# Reading a nanobody interface with ribosomal protein bL21

The nanobody covers a surface of large ribosomal subunit protein bL21 built mostly from strands, with a short loop joining two of them. Hydrophobic side chains lie here among polar and charged ones.

Target sequence: MYAVIQSGGKQHRVVEGETLKVELLKAETGSTITFDDVLMVVSGESVQIGAPVVAGAKVTAEVVGHGRHDKIRIIKMRRRKHYRKQQGHRQWFTELKITGISG

Starting nanobody: EVQVVESGGGLVQPGGSLRLSCAASGFDPTFDPGPMGWYRQAPGNQHERVAIIVEGGRTNYPDSVKGRFTISRDNAKNTGYLQMNSLKSEDTAVYYCATAFFDRDNYLLVYWGQGTQVTVSS

This is the structural model for those sequences.
């Protein structure tokens, strides 16, 4: 049983009870959020393929917290000193616990 | 280049039968197969799920076609089928095949065919 959602320009294949990290959301820790951009639902009683979204399908999640990804190291051939200064960006994320899949 | 092609549509009298086929080709063989299904759309209506078959072979039908329609797939031929029996005038629609895959990055890819017309009329 799973759903596919789209958040922050990325897809996530999710299972109820799972935790995942998504692009930072403006939501308080402990709050509940709802994803409406559900691309597919495969559950015991609900099997639907979106075109592109499954109308009426929702995925609910609880905000576990927010954090910052580890620094990404990019290996590049030597070019210029200025190009190296653009490395090391850390992206913020929101950690979610999937509480329900409905469709 | 991925292609999904439906066939088997046509004109049939009430109570008749048709078998639709959905052939998928041109996809990357490293992709994992996902669900496949049939949807239909009559003029002026939204599309309606008709039949879904998941990776493990479990099927799903709405009450409007349950007992009359049967979905199946032949994984060796990458082809899905819809057997439609006891056809009624309200089954008249364009029937679309949808085929889902997951790529190497686990991203969902859904391909729709162009549709095949089914007309049930006296």
């Amino acid at each position: 049983m799973y759903a596919v959602i789209q958040s922050g320009g990325k897809q996530h294949r999710v299972v109820e009870g799972e935790t995942l990290k998504v692009e930072l959301l403006k939501a308080e820790t402990g709050s509940t959020i709802t994803f409406d951009d559900v691309l597919m639902v495969v559950s015991g009683e609900s099997v639907q393929i979106g075109a592109p979204v499954v109308a009426g399908a929702k995925v609910t999640a609880e905000v576990v917290g927010h954090g910052r990804h580890d620094k990404i190291r990019i290996i590049k051939m030597r070019r210029r000193k200025h190009y190296r200064k653009q490395q090391g960006h850390r992206q913020w994320f929101t950690e979610l616990k999937i509480t329900g899949i409905s469709g | 280049e991925v292609q999904v092609v439906e066939s088997g549509g046509g004109l049939v009298q009430p109570g008749g039968s048709l078998r639709l086929s959905c052939a998928a080709s041109g996809f990357d063989p490293t992709f994992d197969p996902g669900p496949m299904g049939w949807y239909r759309q009559a003029p002026g209506n939204q599309h309606e799920r008709v039949a879904i078959i998941v990776e493990g072979g479990r099927t799903n039908y709405p009450d409007s076609v349950k007992g009359r329609f049967t979905i199946s797939r032949d994984n060796a031929k990458n082809t899905g089928y819809l057997q439609m029996n006891s056809l009624k005038s309200e089954d008249t629609a364009v029937y679309y095949c949808a085929t889902a895959f997951f790529d190497r990055d686990n991203y969902l890819l859904v391909y729709w065919g162009q549709g095949t017309q089914v007309t049930v009329s006296s």

All structures and binding effects described here come from structure prediction, and none from experiment. Numbering is sequential along each chain and follows no antibody scheme. Each candidate is made from, and compared with, the template, meaning the best design so far.

## The target's loop and strands

What does V54W+R58Y do in CDR2?

Prediction: The pair is expected to reduce affinity. In the template, V54 rests against target V47, and R58 hydrogen-bonds to the backbone of target S43 and G44. The candidate cannot be placed reliably, and neither mutation can be singled out.

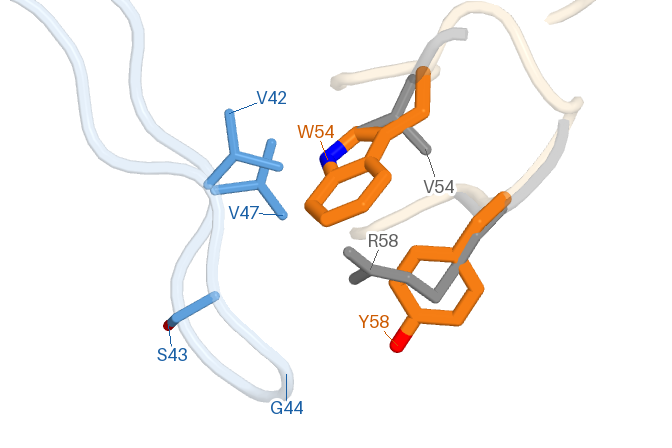
V54W+R58Y near target V42, S43, G44 and V47, with old side chains gray, new ones orange and target residues blue. Each close-up shows one of several predicted models, with close polar atoms joined by dashes; the description keeps to bonds found in a majority of the models.

How does P35F+Y107E fare?

Prediction: Modelled binding is reduced. P35 in CDR1 originally meets target M40, while Y107 in CDR3 lies against target Q11. Both contacts are put at risk together, and the new pose is too uncertain to interpret.

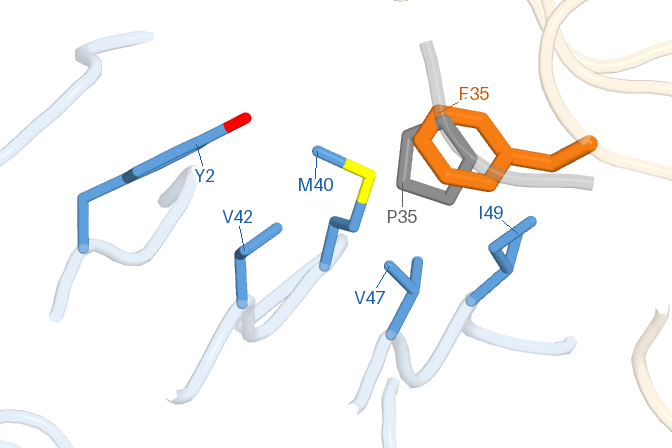
P35F beside target M40, V42 and V47.

What happens with Y107N?

Prediction: This mutation is expected to enhance affinity. The tyrosine's contact with target Q11 gives way to a hydrogen bond from asparagine to target H12. A smaller side chain may fit more easily along this strand. Y107N enters the template.

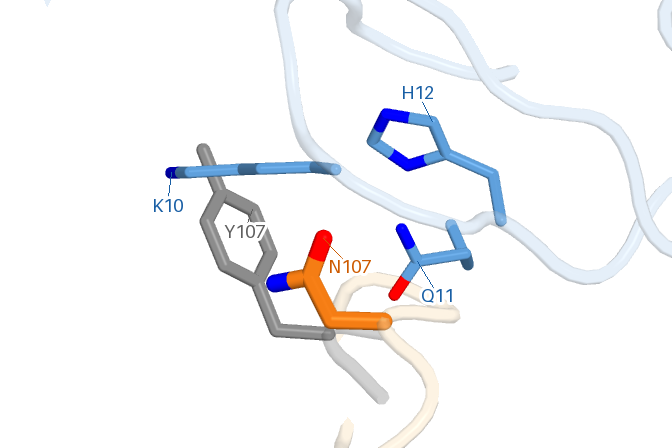
Y107N beside target K10, Q11 and H12.

## Around target Y2, R13 and V47

What is the effect of F102E in CDR3?

Prediction: It is predicted to be strongly deleterious. F102 nestles against target Y2, V4 and R13, whereas the glutamate candidate has no dependable pose. An acid could pair with arginine, but probably cannot replace the ring's nonpolar surface.

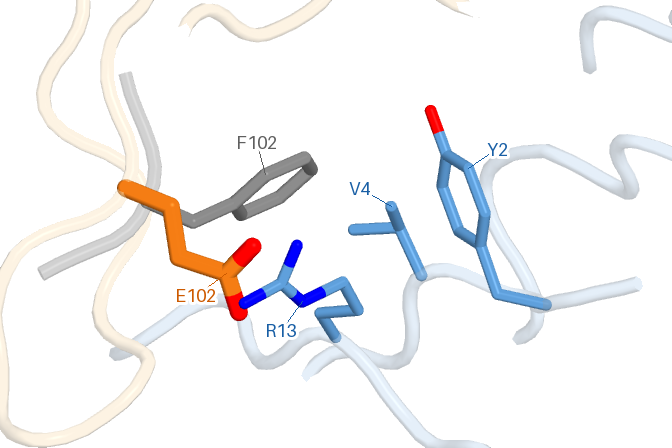
F102E facing target Y2, V4 and R13.

How does D32I+V54F compare?

Prediction: Computed binding is greatly reduced. D32 in CDR1 forms a salt bridge with target R13, and V54 fits against target V42 and V47. The new arrangement is unresolved, so lost charge pairing, added bulk or both could be responsible.

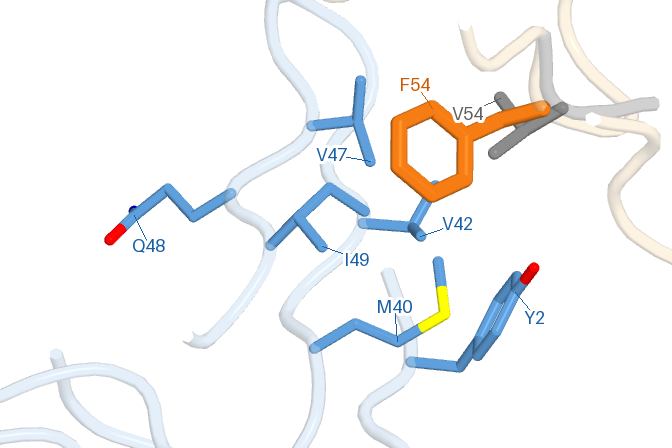
V54F near target M40, V42, V47 and I49.

What follows from R58E?

Prediction: Affinity is expected to fall sharply. R58 lies against target E45 and hydrogen-bonds to its backbone. Glutamate cannot donate that bond and may be repelled by the acidic loop, although its placement is uncertain.

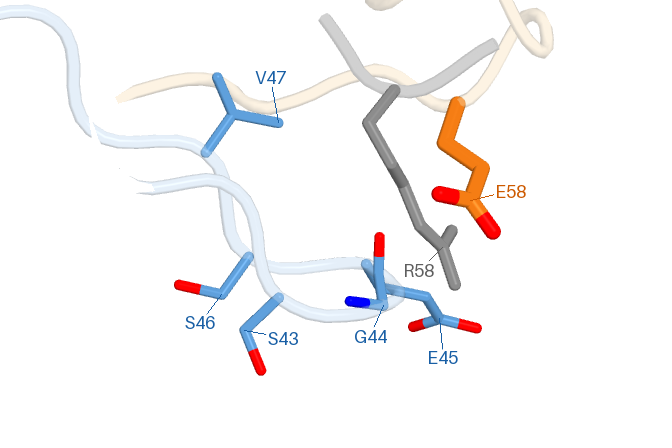
R58E beside target G44, E45 and S46.

And V54M?

Prediction: The mutation is predicted to be highly deleterious. Valine's contacts with target V42 and V47 have no reliably modelled replacement. Methionine is also hydrophobic, which suggests that a short, branched shape matters here.

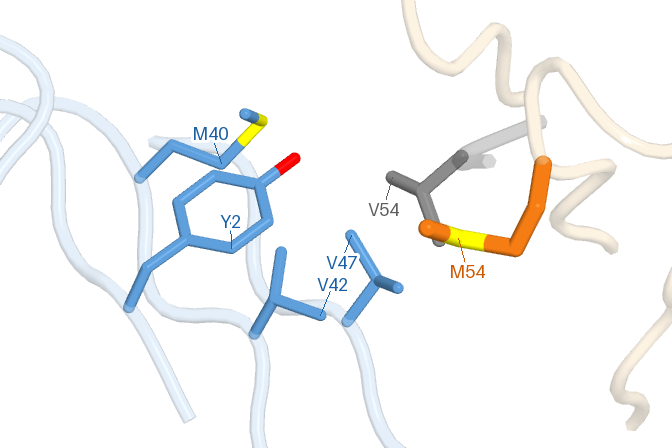
V54M near target V42 and V47.

## CDR3 and the target's first strands

What does F102W change?

Prediction: It is expected to reduce affinity substantially. Phenylalanine sits against target Y2, V4 and R13, but no trustworthy pose emerges with tryptophan. Aromatic character alone seems insufficient, and the larger ring system may not fit.

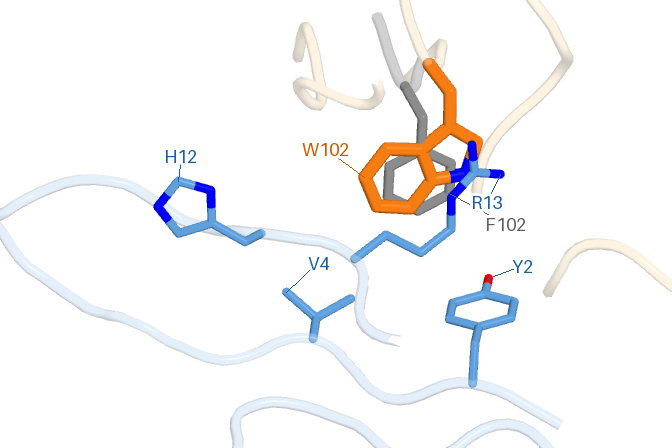
F102W near target Y2, V4, H12 and R13.

How does D105V fare?

Prediction: Modelled binding is much reduced. D105 only grazes target L20, and the valine candidate cannot be positioned with confidence. The contacts do not explain so large an effect.

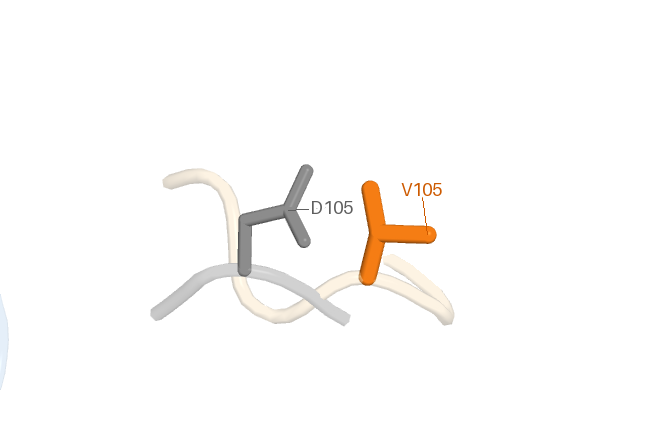
D105V, with no target residue close enough to draw.

What about D105W+N107V?

Prediction: Together they are predicted to be beneficial. Binder position 105 trades a marginal contact with target L20 for one with H12. Position 107 gives up its hydrogen bond to target H12 and settles against target K10, whose hydrocarbon stem may suit valine. Neither mutation is isolated, and both join the template.

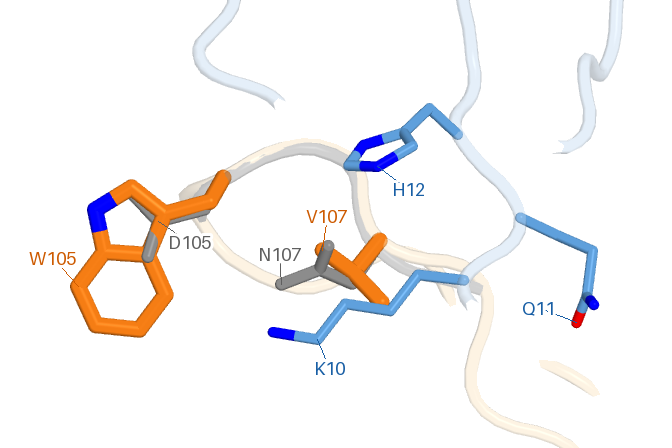
D105W+N107V beside target K10, Q11 and H12.

## The CDR2 and CDR3 sides of the interface

What does R58K+F102Y do?

Prediction: Computed binding is reduced. K58 keeps arginine's hydrogen bond to the target G44 backbone but loses the one to S43. Y102 retains target R13 while losing Y2 and V4. Elsewhere, binder E55 gains a salt bridge with target R13, and binder P35 leaves target M40. Even conservative mutations can rearrange contacts, though their separate effects are unknown here.

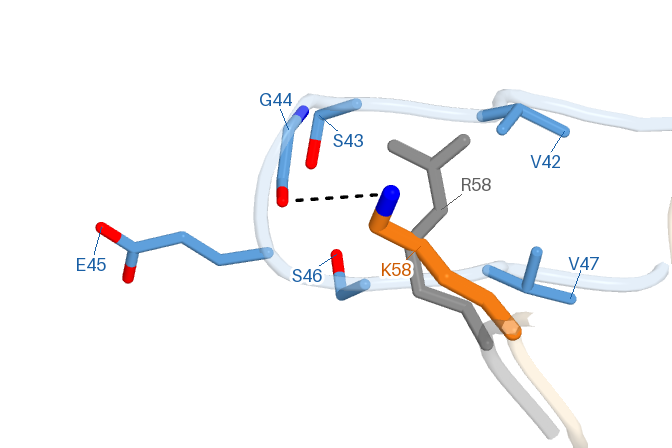
R58K beside target S43, G44, E45 and V47.

How does V107F compare?

Prediction: It is predicted to be strongly deleterious. Valine's contact with target K10 becomes a glancing one with Q11, and the pose shifts. Binder Y39 and I52 gain contacts with target I49 and V47, respectively. However, binder D32 loses its salt bridge to target R13, R58 its packing against target E45, and N60 its hydrogen bond to target V47. As with the starting tyrosine, a ring may be too bulky here.

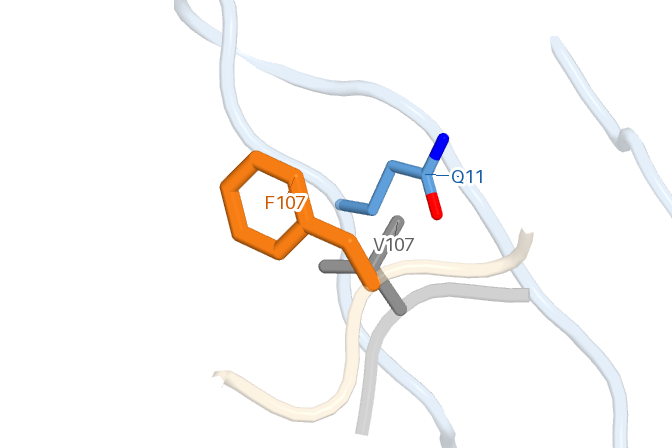
V107F beside target Q11.

What happens with R58A+L108Y?

Prediction: Modelled binding is improved. A58 gives up the hydrogen bonds to target S43 and G44 but still touches E45 and S46. Y108 keeps leucine's packing and backbone pairing with target Q11 and also reaches target V4 and M40. That broader nonpolar contact may outweigh the lost bonds, but the credit belongs to the pair. Both are carried forward.

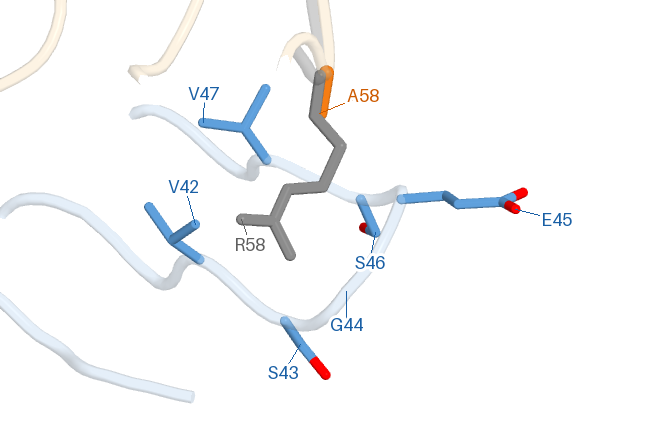
R58A beside target S43, G44, E45 and S46.

What is the effect of F102D+Y108L?

Prediction: The combination is expected to reduce affinity greatly. It removes both the ring against target Y2, V4 and R13 and the ring against target V4, Q11 and M40. No credible pose remains, plausibly because so much nonpolar cover disappears.

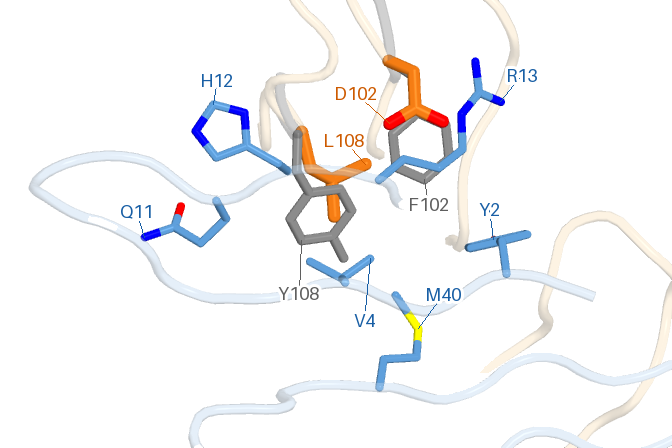
F102D+Y108L near target Y2, V4, Q11, R13 and M40.

## Target M40 and the surrounding strands

What does P35V do?

Prediction: Computed binding is reduced. Valine meets target M40 as proline does, but binder V107 loses touch with target K10. Proline's rigidity may help position other parts of the interface.

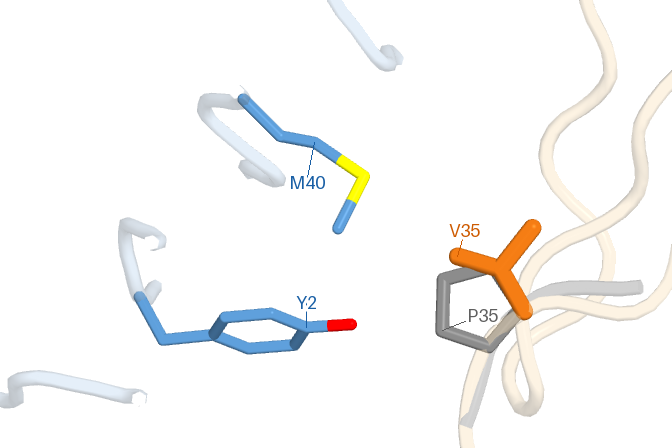
P35V beside target Y2 and M40.

How does E55I+F102S fare?

Prediction: A large loss of affinity is expected. E55 hydrogen-bonds to target Y2, which F102 also touches, along with target V4 and R13. Isoleucine cannot make that bond, and serine offers little packing surface. Either could contribute, and the resulting pose is uncertain.

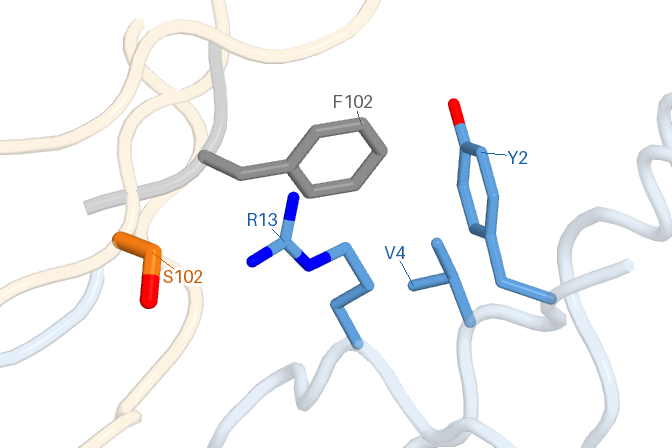
F102S facing target Y2, V4 and R13.

What follows from T59F+N60L?

Prediction: The pair is predicted to be roughly neutral, and the template stays as it is. Binder position 59 only brushes target V47 with either side chain. L60 loses asparagine's hydrogen bond to the target V47 backbone but stays against I49, so that bond seems dispensable in this combination.

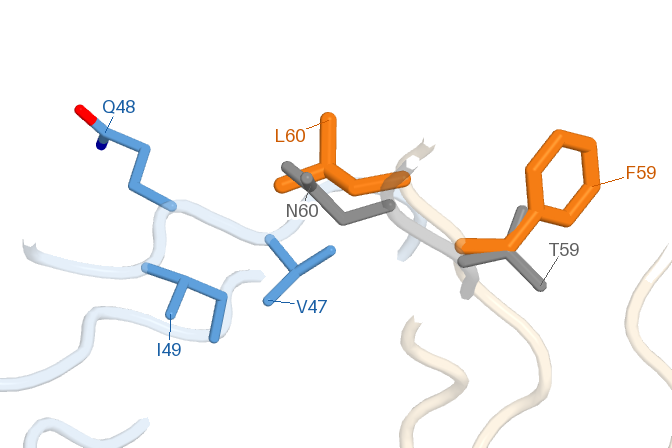
T59F+N60L along target V47, Q48 and I49.

What about V54L+N106Y?

Prediction: Modelled binding is severely reduced. In the template, V54 meets target V42 and V47, while N106 hydrogen-bonds to target R13 through both backbone and side chain. Larger residues could disturb either site, but the candidate's pose is too doubtful to say which.

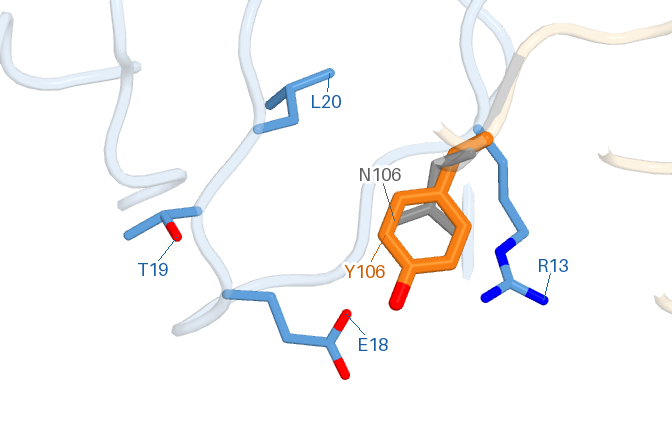
N106Y near target R13, E18, T19 and L20.

## The whole interface

The best design is the candidate that adds R58A+L108Y. Relative to the start it carries R58A+D105W+Y107V+L108Y. Its predicted binding is greatly improved, and its interface is modelled with confidence.

Final nanobody: EVQVVESGGGLVQPGGSLRLSCAASGFDPTFDPGPMGWYRQAPGNQHERVAIIVEGGATNYPDSVKGRFTISRDNAKNTGYLQMNSLKSEDTAVYYCATAFFDRWNVYLVYWGQGTQVTVSS

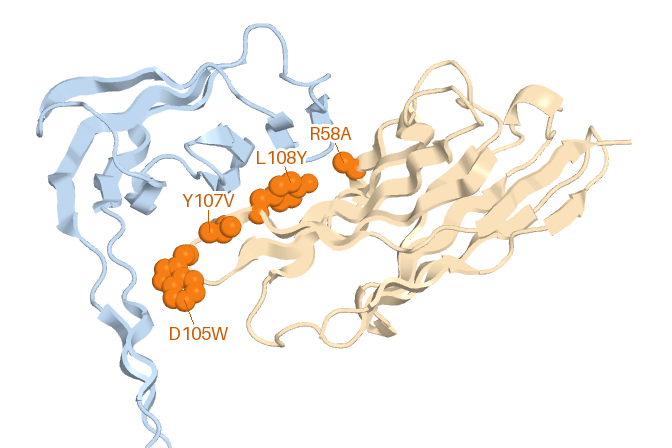
The final complex, with the target pale blue, the binder pale orange and side chains that differ from the start as orange spheres.

## What this surface wants from a binder

The predictions favor two CDR3 rings over the target's nonpolar strand surface: F102 against target Y2, V4 and R13, and Y108 against target V4, Q11 and M40. Compact binder residues surround them, with P35 on target M40, V54 on target V42 and V47, and V107 on target K10.

The favored design also keeps polar links from binder D32 and N106 to target R13, from E55 to target Y2, and from the Y108 backbone to target Q11, although none is tested alone. Likewise, A58, W105, V107 and Y108 are supported only as members of pairs.

On the binder, the predictions argue against replacing F102, even with another aromatic residue, and against enlarging V54. They also disfavor a ring at 107, valine at 35 or 105, and an acid at 58 beside target E45.